Student: How does a nanobody grip a surface that mixes greasy side chains with acids and exposed backbone? Burying the first is useful, but the others need polar partners once their water is gone.

Tutor: That is the problem posed by this site on a phosphopantetheine-binding protein from Flavobacterium psychroterrae. Every structure and binding outcome here comes from a prediction model, with nothing measured.

Student: These are the sequences, each numbered sequentially, without an antibody numbering scheme.

Target: QYVAPVTDLEIELVKIWQEVLGVETIGITDNFFELGGHSLSATVVINKIMKSLNIEISLRDFLFKNDIRGIAEVISEREWLTTEVSFKNEIII

Starting nanobody: QVQLQESGGGLVQPGGSLRLSCAASGDDFFIFTAGWYRQAPGHQRELVAVKRITSPAEYTESVKGRFTISRDNARKMVYLQMNSLKPEDTAVYYCNAIVSYPGSRNPELYDYWGQGTQVTVSS

Folding the sequences together gives this model.
């Protein structure tokens, strides 16, 4: 069943998978390997995620999750992504 | 060293629409969180809309259904579509971006602000 991307992260991951796999329509629950992916193309995806999003993902995590929803979940659990940097502006009464 | 430049502000009648743009420039960076804030004279700066890469956009209650934040990561642009504008939306609107630079496993995050663009909704 097709599940559309919602977050910016999911949208970018779909774009990267489309580029690497040559598949026009990719849902966030579609299995990377069933779409024609393999370990070499997974490495290409990981490199593109680092270059395009400044996010490092190990091959182990990528292979364990095998779909965009799972990869997005791994990324979203990073403490530095869940913790906002304090704004530098002061509130003046 | 990212610079943010807002545009698209102006004078508009109640019920009208405006689209604010924020161009982010600089060397290799990625925007993890984009936001729009506003400040009316005599008031504190308030959050209007925020969009993190990991979640759907969030809006302050008074603009839900009327404003839409969006972004184009390839072009490093952030937008705020403002529809059904009301006099109480009159303010200076500021673009905010929390960015990272490439190179480390635990990247430092940097907070940047634009100079603001005036939106005036006449009564």
């Amino acid at each position: 069943q097709y599940v559309a991307p919602v977050t910016d992260l999911e949208i970018e991951l779909v774009k990267i998978w489309q580029e690497v796999l040559g598949v026009e329509t990719i849902g966030i629950t579609d299995n990377f390997f069933e779409l024609g992916g393999h370990s070499l193309s997974a490495t290409v995806v990981i490199n593109k995620i680092m270059k395009s999003l400044n996010i490092e993902i190990s091959l182990r995590d990528f292979l364990f999750k095998n779909d965009i929803r799972g990869i997005a979940e791994v990324i979203s659990e990073r403490e530095w992504l869940t913790t906002e940097v304090s704004f530098k502006n002061e509130i003046i009464i | 060293q990212v610079q943010l430049q807002e545009s698209g502000g102006g004078l508009v009648q109640p019920g009208g629409s405006l689209r604010l743009s924020c161009a982010a420039s600089g060397d290799d960076f990625f925007i993890f969180t984009a936001g729009w804030y506003r400040q009316a004279p005599g008031h504190q700066r308030e959050l209007v809309a925020v969009k993190r890469i990991t979640s759907p956009a969030e809006y302050t209650e008074s603009v839900k259904g009327r404003f839409t934040i969006s972004r184009d990561n390839a072009r490093k642009m952030v937008y705020l579509q403002m529809n059904s504008l009301k006099p109480e939306d009159t303010a200076v609107y500021y673009c905010n971006a929390i960015v990272s630079y490439p190179g480390s496993r635990n990247p430092e995050l940097y907070d940047y602000w634009g100079q603001g663009t005036q939106v005036t909704v006449s009564s």

Where do they meet?

Tutor: The binder's CDR1 lies against target Leu53, Ile55, Trp80 and Leu81. CDR2 reaches target Asp8, Leu9 and Glu84, while CDR3 meets target Asn54, Glu56 and Trp80. Each variant is compared with the reference, the best design so far, which is initially the starting nanobody.

Student: What does Pro102Tyr do in the binder's CDR3?

Tutor: Predicted binding is about the same, so the edit is not kept. Proline only grazes target Asn54, whereas tyrosine rests against it. The closer contact brings no evident benefit.

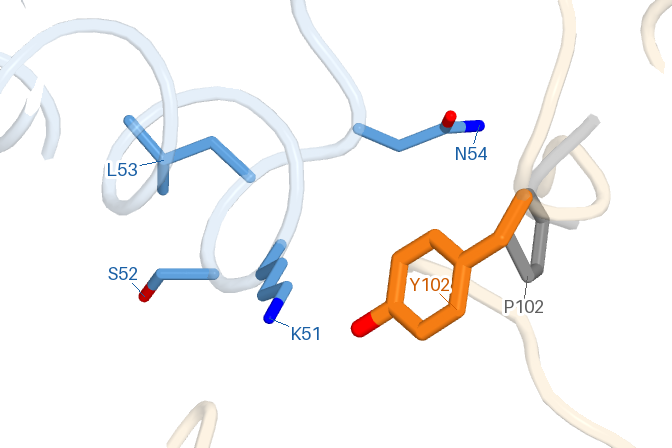
Pro102Tyr beside target Lys51, Ser52, Leu53 and Asn54, with the old side chain gray, the new one orange and target residues blue. In every panel, a dashed line is a polar contact in that particular model; some don't hold up in repeat predictions, and the text doesn't count them.

Student: And Arg52Phe, in CDR2?

Tutor: It is expected to hurt badly, and Arg52 stays. Arginine lies against target Glu84, but with phenylalanine the model cannot place the binder reliably. An aromatic ring is plausibly a poor substitute for a positive charge beside an acid.

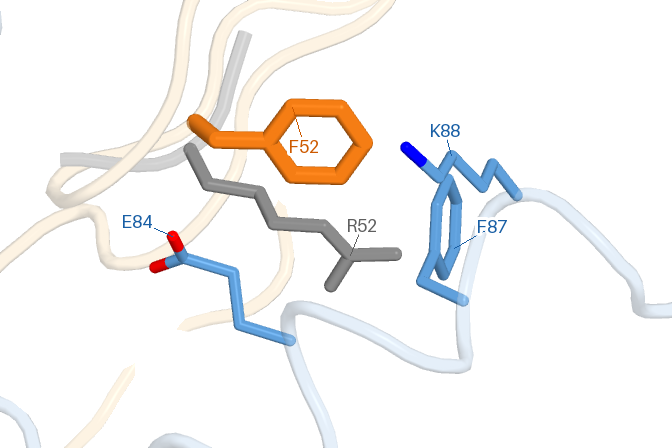
Arg52Phe with target Glu84, Phe87 and Lys88.

Student: What about Arg105Tyr, in CDR3?

Tutor: The calculation has no real preference, and the reference stands. Arginine forms a salt bridge with target Glu56. Tyrosine instead touches and hydrogen-bonds to target Arg78, while its backbone bonds to target Trp80. One set of contacts may compensate for the other.

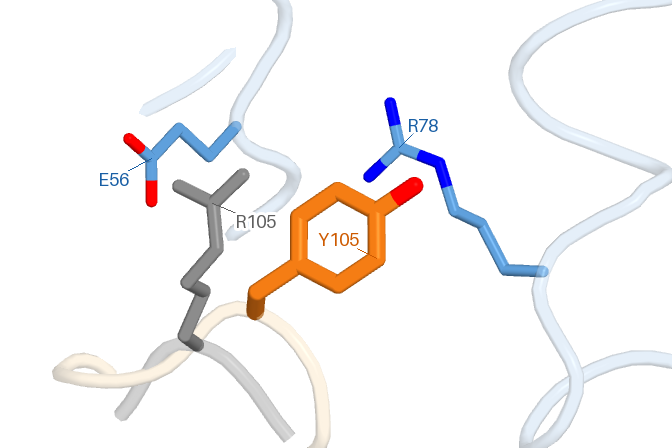
Arg105Tyr with target Glu56 and Arg78.

Student: How does Ile98Arg fare in the same loop?

Tutor: Predicted binding is stronger, and this variant becomes the reference. Isoleucine just brushes target Phe87, and arginine has no consistent partner. The binder shifts on the target, but the contacts do not explain the gain.

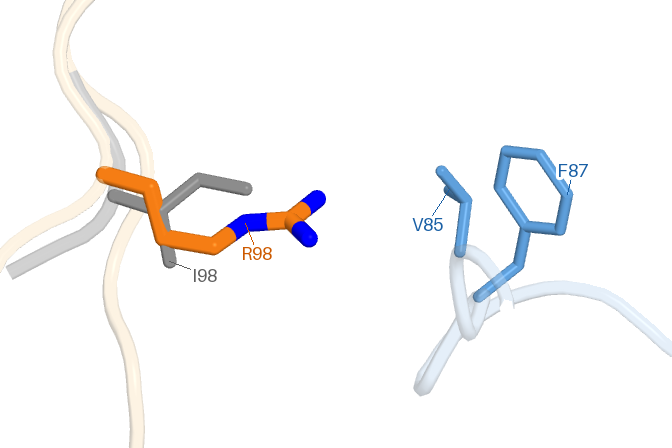
Ile98Arg with target Val85 and Phe87.

Student: What happens with Ser100His, also in CDR3?

Tutor: It is disfavored by the calculation and dropped. In this reference, serine hardly reaches target Asn54. Histidine lies against target Asn54 and Trp80, and its backbone hydrogen-bonds to Asn54. The binder moves, bringing its Leu109 to target Glu84. Despite the added contacts, the larger side chain may force a less suitable fit.

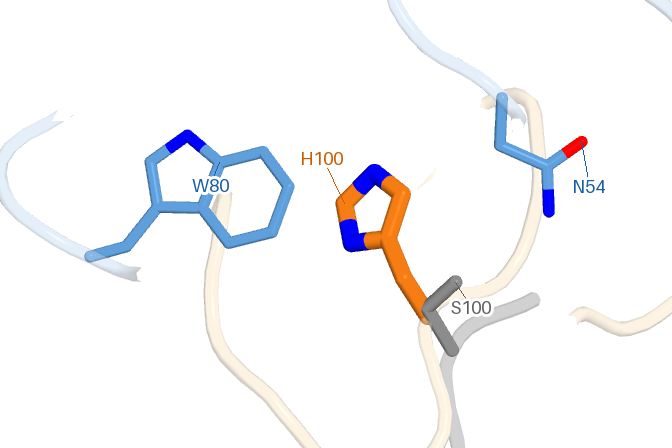
Ser100His with target Asn54 and Trp80.

Student: And Thr33Val, in CDR1?

Tutor: Predicted binding hardly changes, so Thr33 remains. Neither of these similarly shaped side chains keeps contact with the target. The binder repositions and its Arg52 meets target Thr83, to no clear advantage.

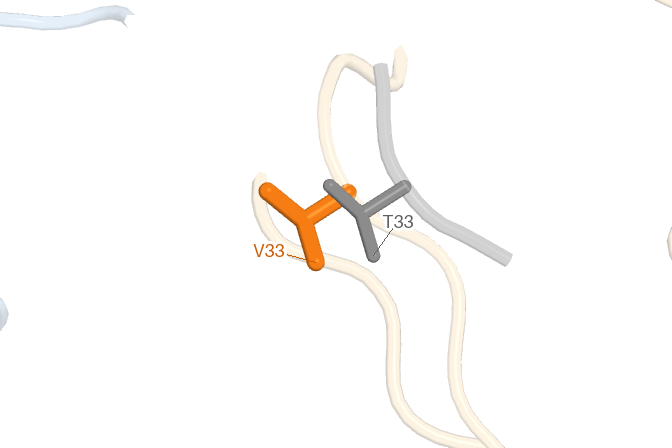
Thr33Val, with no target residue close enough to be drawn.

Student: What about its neighbor, with Phe32His?

Tutor: That is predicted to strengthen binding, and it joins Ile98Arg in the reference. Phenylalanine touches target Ile55, Trp80 and Leu81; histidine keeps Trp80 and Leu81. As the binder shifts, its Phe30 gains target Lys51 and Ser52, and its Arg98 hydrogen-bonds to the backbone of target Thr83. Binder Ile53 loses its packing with target Leu9, and binder Asn73 its bond to target Glu12. A smaller, more polar ring may let the surrounding loops settle better.

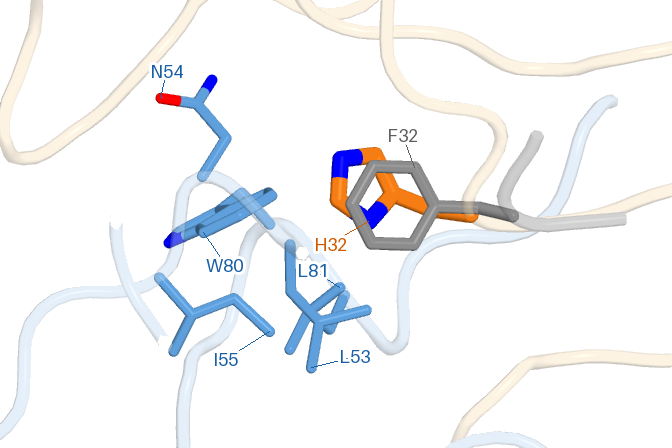
Phe32His with target Leu53, Asn54, Ile55, Trp80 and Leu81.

Student: What does Leu109Ala do in CDR3?

Tutor: It is expected to help, and is carried forward too. Both side chains touch target Trp80. With alanine, binder Asn96 reaches target Val85 and binder Arg98 adds a hydrogen bond to target Thr83, though binder Lys51 packs less against target Asp8. Removing bulk perhaps lets CDR3 approach the loop beyond the target's Trp80 helix.

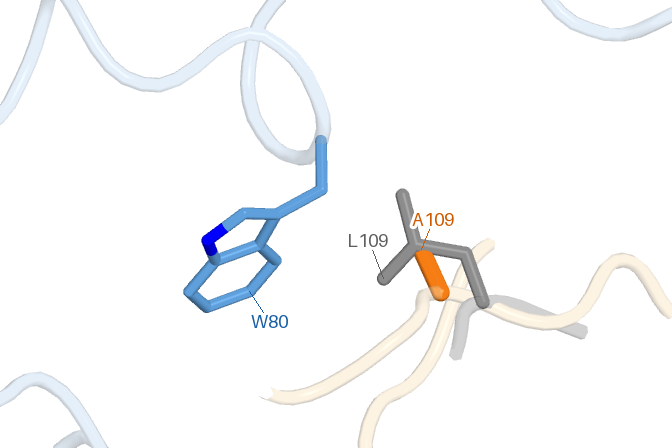
Leu109Ala with target Trp80.

Student: How does Ser100His fare on this reference?

Tutor: Predicted binding is much weaker, so serine stays. Here it hydrogen-bonds to target Asn54, and histidine leaves the model without a dependable arrangement of the complex. Both histidine variants suggest that this position has little room.

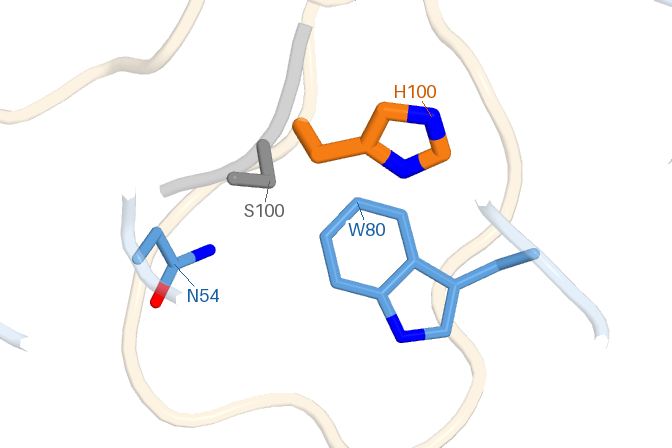
Ser100His with target Asn54 and Trp80.

Student: And reversing the earlier edit, with Arg98Ile?

Tutor: Predicted binding is roughly level, and the reference keeps arginine. Arginine now hydrogen-bonds to target Thr83 and the backbone of Thr83 and Glu84, whereas isoleucine rests on target Val85. In this variant, binder Gln39 reaches target Glu90 and Ile92, and binder Arg52 bonds to the backbone of target Leu81. These contacts may compensate. An edit's value evidently depends on the rest of the design.

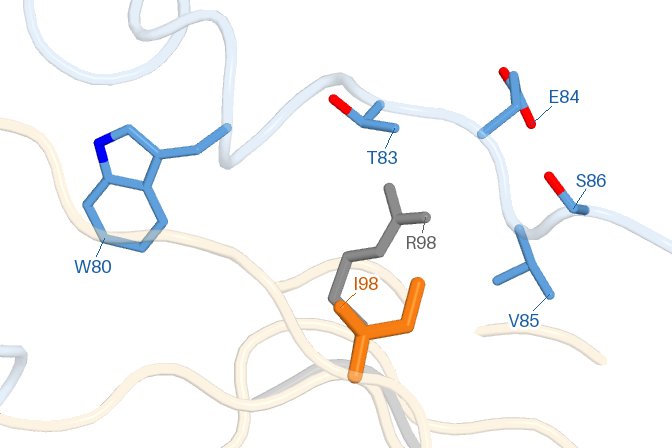
Arg98Ile with target Trp80, Thr83, Glu84, Val85 and Ser86.

Student: What about Phe30Met, in CDR1?

Tutor: It is predicted to weaken binding and is set aside. Phenylalanine covers target Lys51 through Asn54, at the end of a helix, while methionine holds only Leu53. Binder His32 gains a bond to the backbone of target Leu53, but binder Tyr101 loses its backbone bond to target Asn54. A flexible hydrophobic chain seems unable to replace the broad ring.

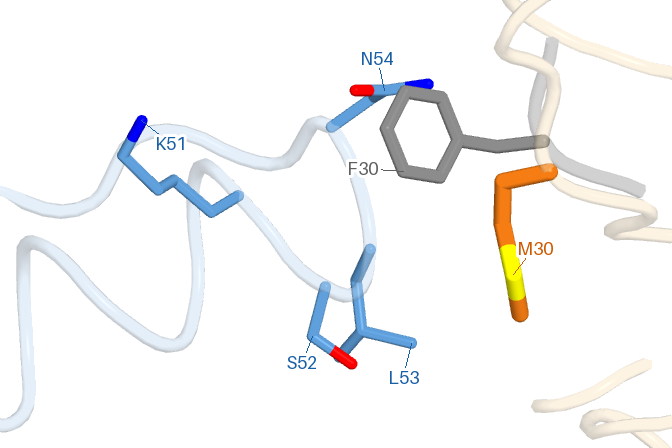
Phe30Met with target Lys51, Ser52, Leu53 and Asn54.

Student: And Ser55Lys, in CDR2?

Tutor: The calculation is indifferent, so serine is retained. It skims target Thr7, and lysine skims Thr7 and Glu84 without forming a salt bridge. Binder Arg98 gains packing with target Thr83, while binder Asn96 loses target Val85. A charge this peripheral probably remains mostly in water.

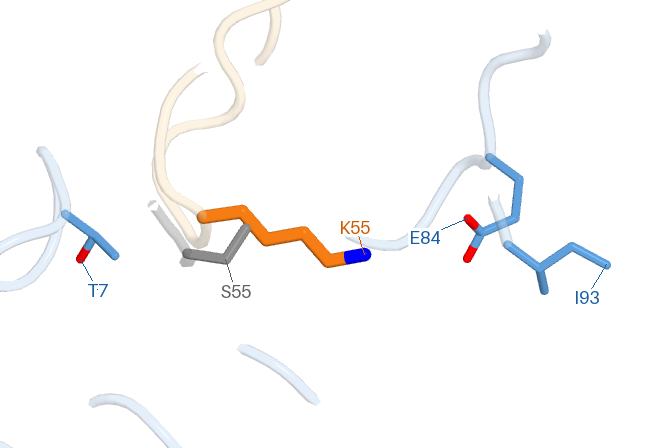
Ser55Lys with target Thr7, Glu84 and Ile93.

Student: What comes of His32Ala, in CDR1?

Tutor: Predicted binding is far weaker, and histidine stays. Alanine still touches target Trp80 but loses Leu81, and binder Phe30 loses target Ser52 and Asn54. Taken with the phenylalanine result, this suggests an intermediate size: enough ring to reach Leu81 and support the neighboring contacts.

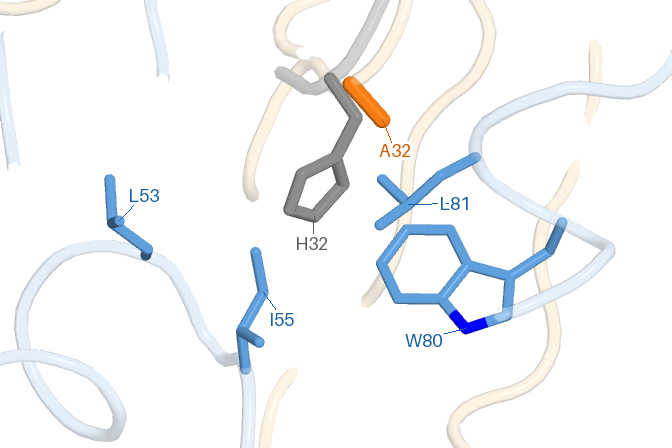
His32Ala with target Leu53, Ile55, Trp80 and Leu81.

Student: How about Ser100Asn, in CDR3?

Tutor: It is strongly disfavored by the calculation and discarded. Where serine simply bonds to target Asn54, asparagine bonds to the backbone of target Leu53 and Asn54 and touches Trp80. The binder shifts, making new contacts with target Asn54, Val85 and Phe87. However, binder Phe30 loses target Ser52, Asn96 loses target Val85, and Arg98 loses the backbone of target Thr83. As with histidine, extra size appears to disturb the wider interface.

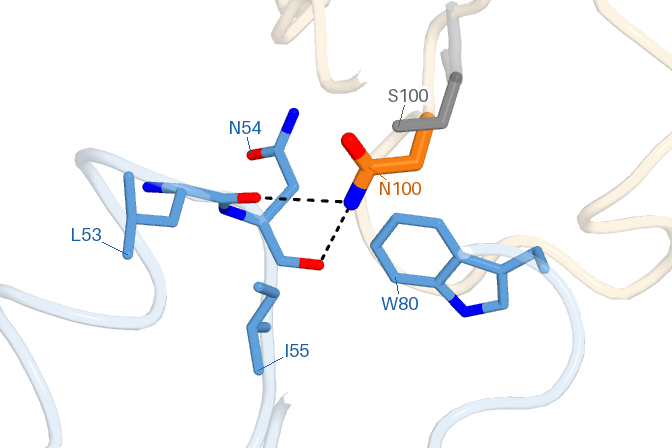
Ser100Asn with target Leu53, Asn54, Ile55 and Trp80.

Student: And Phe30Gly, in CDR1?

Tutor: It is expected to hurt greatly, so the reference holds. Coverage of target Lys51 through Asn54 shrinks to faint contact with Leu53 and Asn54. The binder moves, and its framework gains target Phe87, Ile91 and Ile92, while its Asn96 and Arg98 lose contacts along target Thr83 to Val85. Glycine removes the ring and may also loosen the loop.

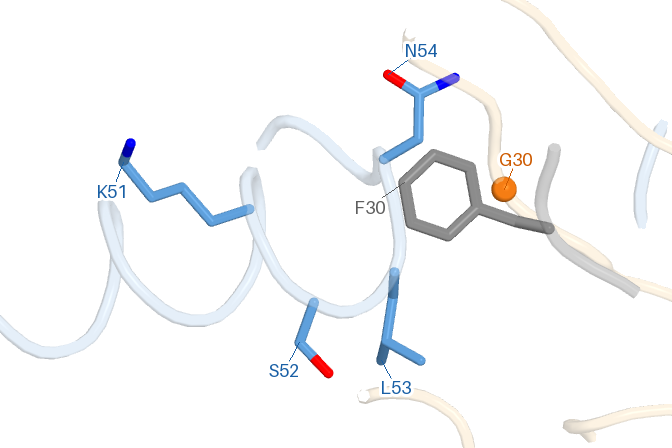
Phe30Gly with target Lys51, Ser52, Leu53 and Asn54.

Student: What does Asn96Phe do at the base of CDR3?

Tutor: It is expected to make little difference and is not adopted. Both residues lie against target Val85, and binder Arg98 loses a hydrogen bond to target Thr83. A greasier partner for valine sounds suitable, but any benefit may be offset by that loss.

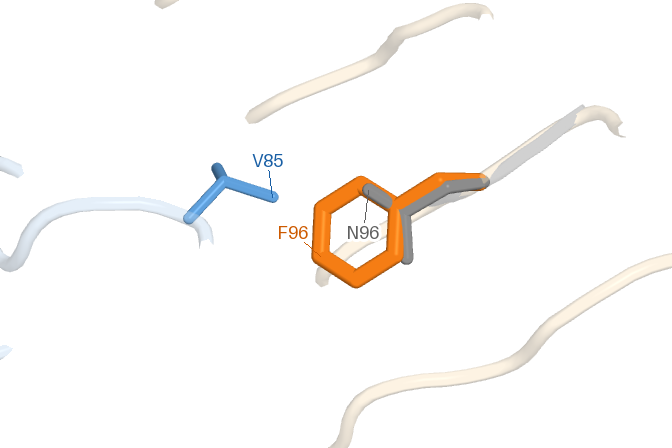
Asn96Phe with target Val85.

Student: What about Phe30Gln, in CDR1?

Tutor: Predicted binding is weaker, and phenylalanine remains. Glutamine touches target Ser52 through Asn54 and hydrogen-bonds to the backbone of target Lys51 and Ser52. Binder Ser100 and Pro102 gain contacts with target Asn54, but binder Tyr101 loses its bond there, Asn96 loses target Val85, and Ala109 loses target Trp80. Alongside methionine and glycine, this suggests that the helix end prefers a flat, nonpolar cover.

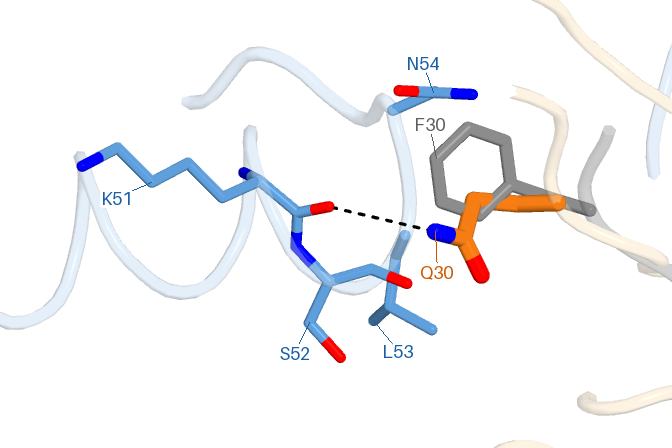
Phe30Gln with target Lys51, Ser52, Leu53 and Asn54.

Student: And Tyr101Asp, in CDR3?

Tutor: It is predicted to weaken binding, so it is left out. Either residue bonds to target Asn54 through its own backbone. Binder Arg52 gains a bond to the backbone of target Leu81, but binder Phe30 loses target Ser52 and Asn54, and Arg98 loses a bond to target Thr83. Tyrosine may help shape the loops, or a negative charge may be unwelcome near this acid-bearing surface.

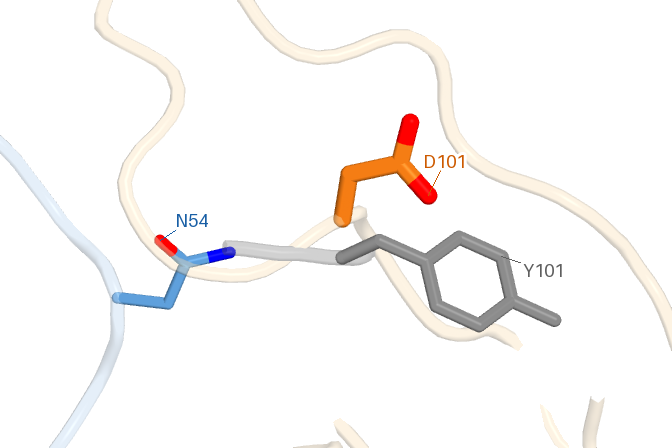
Tyr101Asp with target Asn54.

Student: How does Arg52Lys fare in CDR2?

Tutor: Predicted binding is essentially unchanged, and arginine is kept. Both form a salt bridge with target Glu84 and hydrogen-bond to the backbone of target Thr82. Lysine also rests against Thr82, and binder Arg98 gains a bond to the backbone of target Trp80. Given the phenylalanine result, a long, positive side chain seems to be what counts.

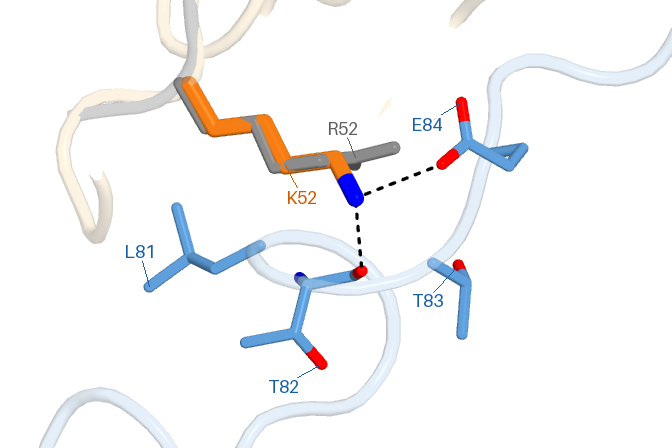
Arg52Lys with target Leu81, Thr82, Thr83 and Glu84.

Student: Which design comes out best overall?

Tutor: The one carrying Phe32His + Ile98Arg + Leu109Ala. Its predicted binding is much stronger than the starting nanobody's, although confidence in the modelled interface is only moderate.

Final nanobody: QVQLQESGGGLVQPGGSLRLSCAASGDDFFIHTAGWYRQAPGHQRELVAVKRITSPAEYTESVKGRFTISRDNARKMVYLQMNSLKPEDTAVYYCNARVSYPGSRNPEAYDYWGQGTQVTVSS

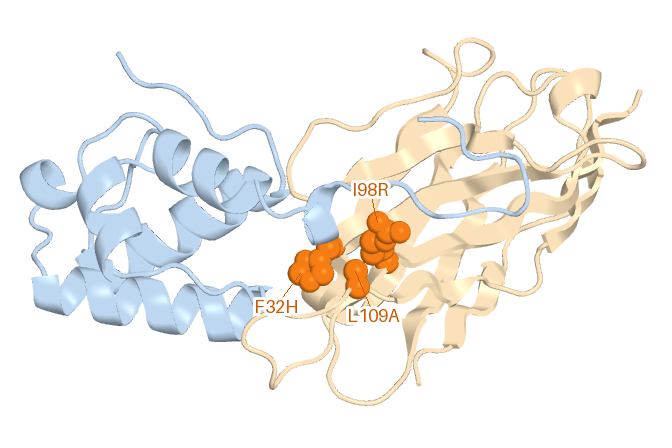
The whole final complex, with the target pale blue, the binder pale orange and side chains that differ from the start as orange spheres.

Student: So what does this target want from a binder?

Tutor: The predictions favor a broad aromatic ring at binder position 30, over target Lys51 through Asn54, and histidine at 32, against target Trp80 and Leu81. They favor small residues in CDR3: serine at 100, bonding to target Asn54, and alanine at 109, beside target Trp80. Position 52 suits arginine or lysine facing target Glu84. Arginine at 98 bonds to target Thr83 and Glu84, though isoleucine does about as well in the final setting. Binder Lys51 and Ile53 also hold target Asp8 and Leu9, but no variant tests them.

The predictions argue against removing the ring at 30 or 32, enlarging 100, or placing phenylalanine at 52 or aspartate at 101. They also caution against adding local contacts at the cost of the fit elsewhere.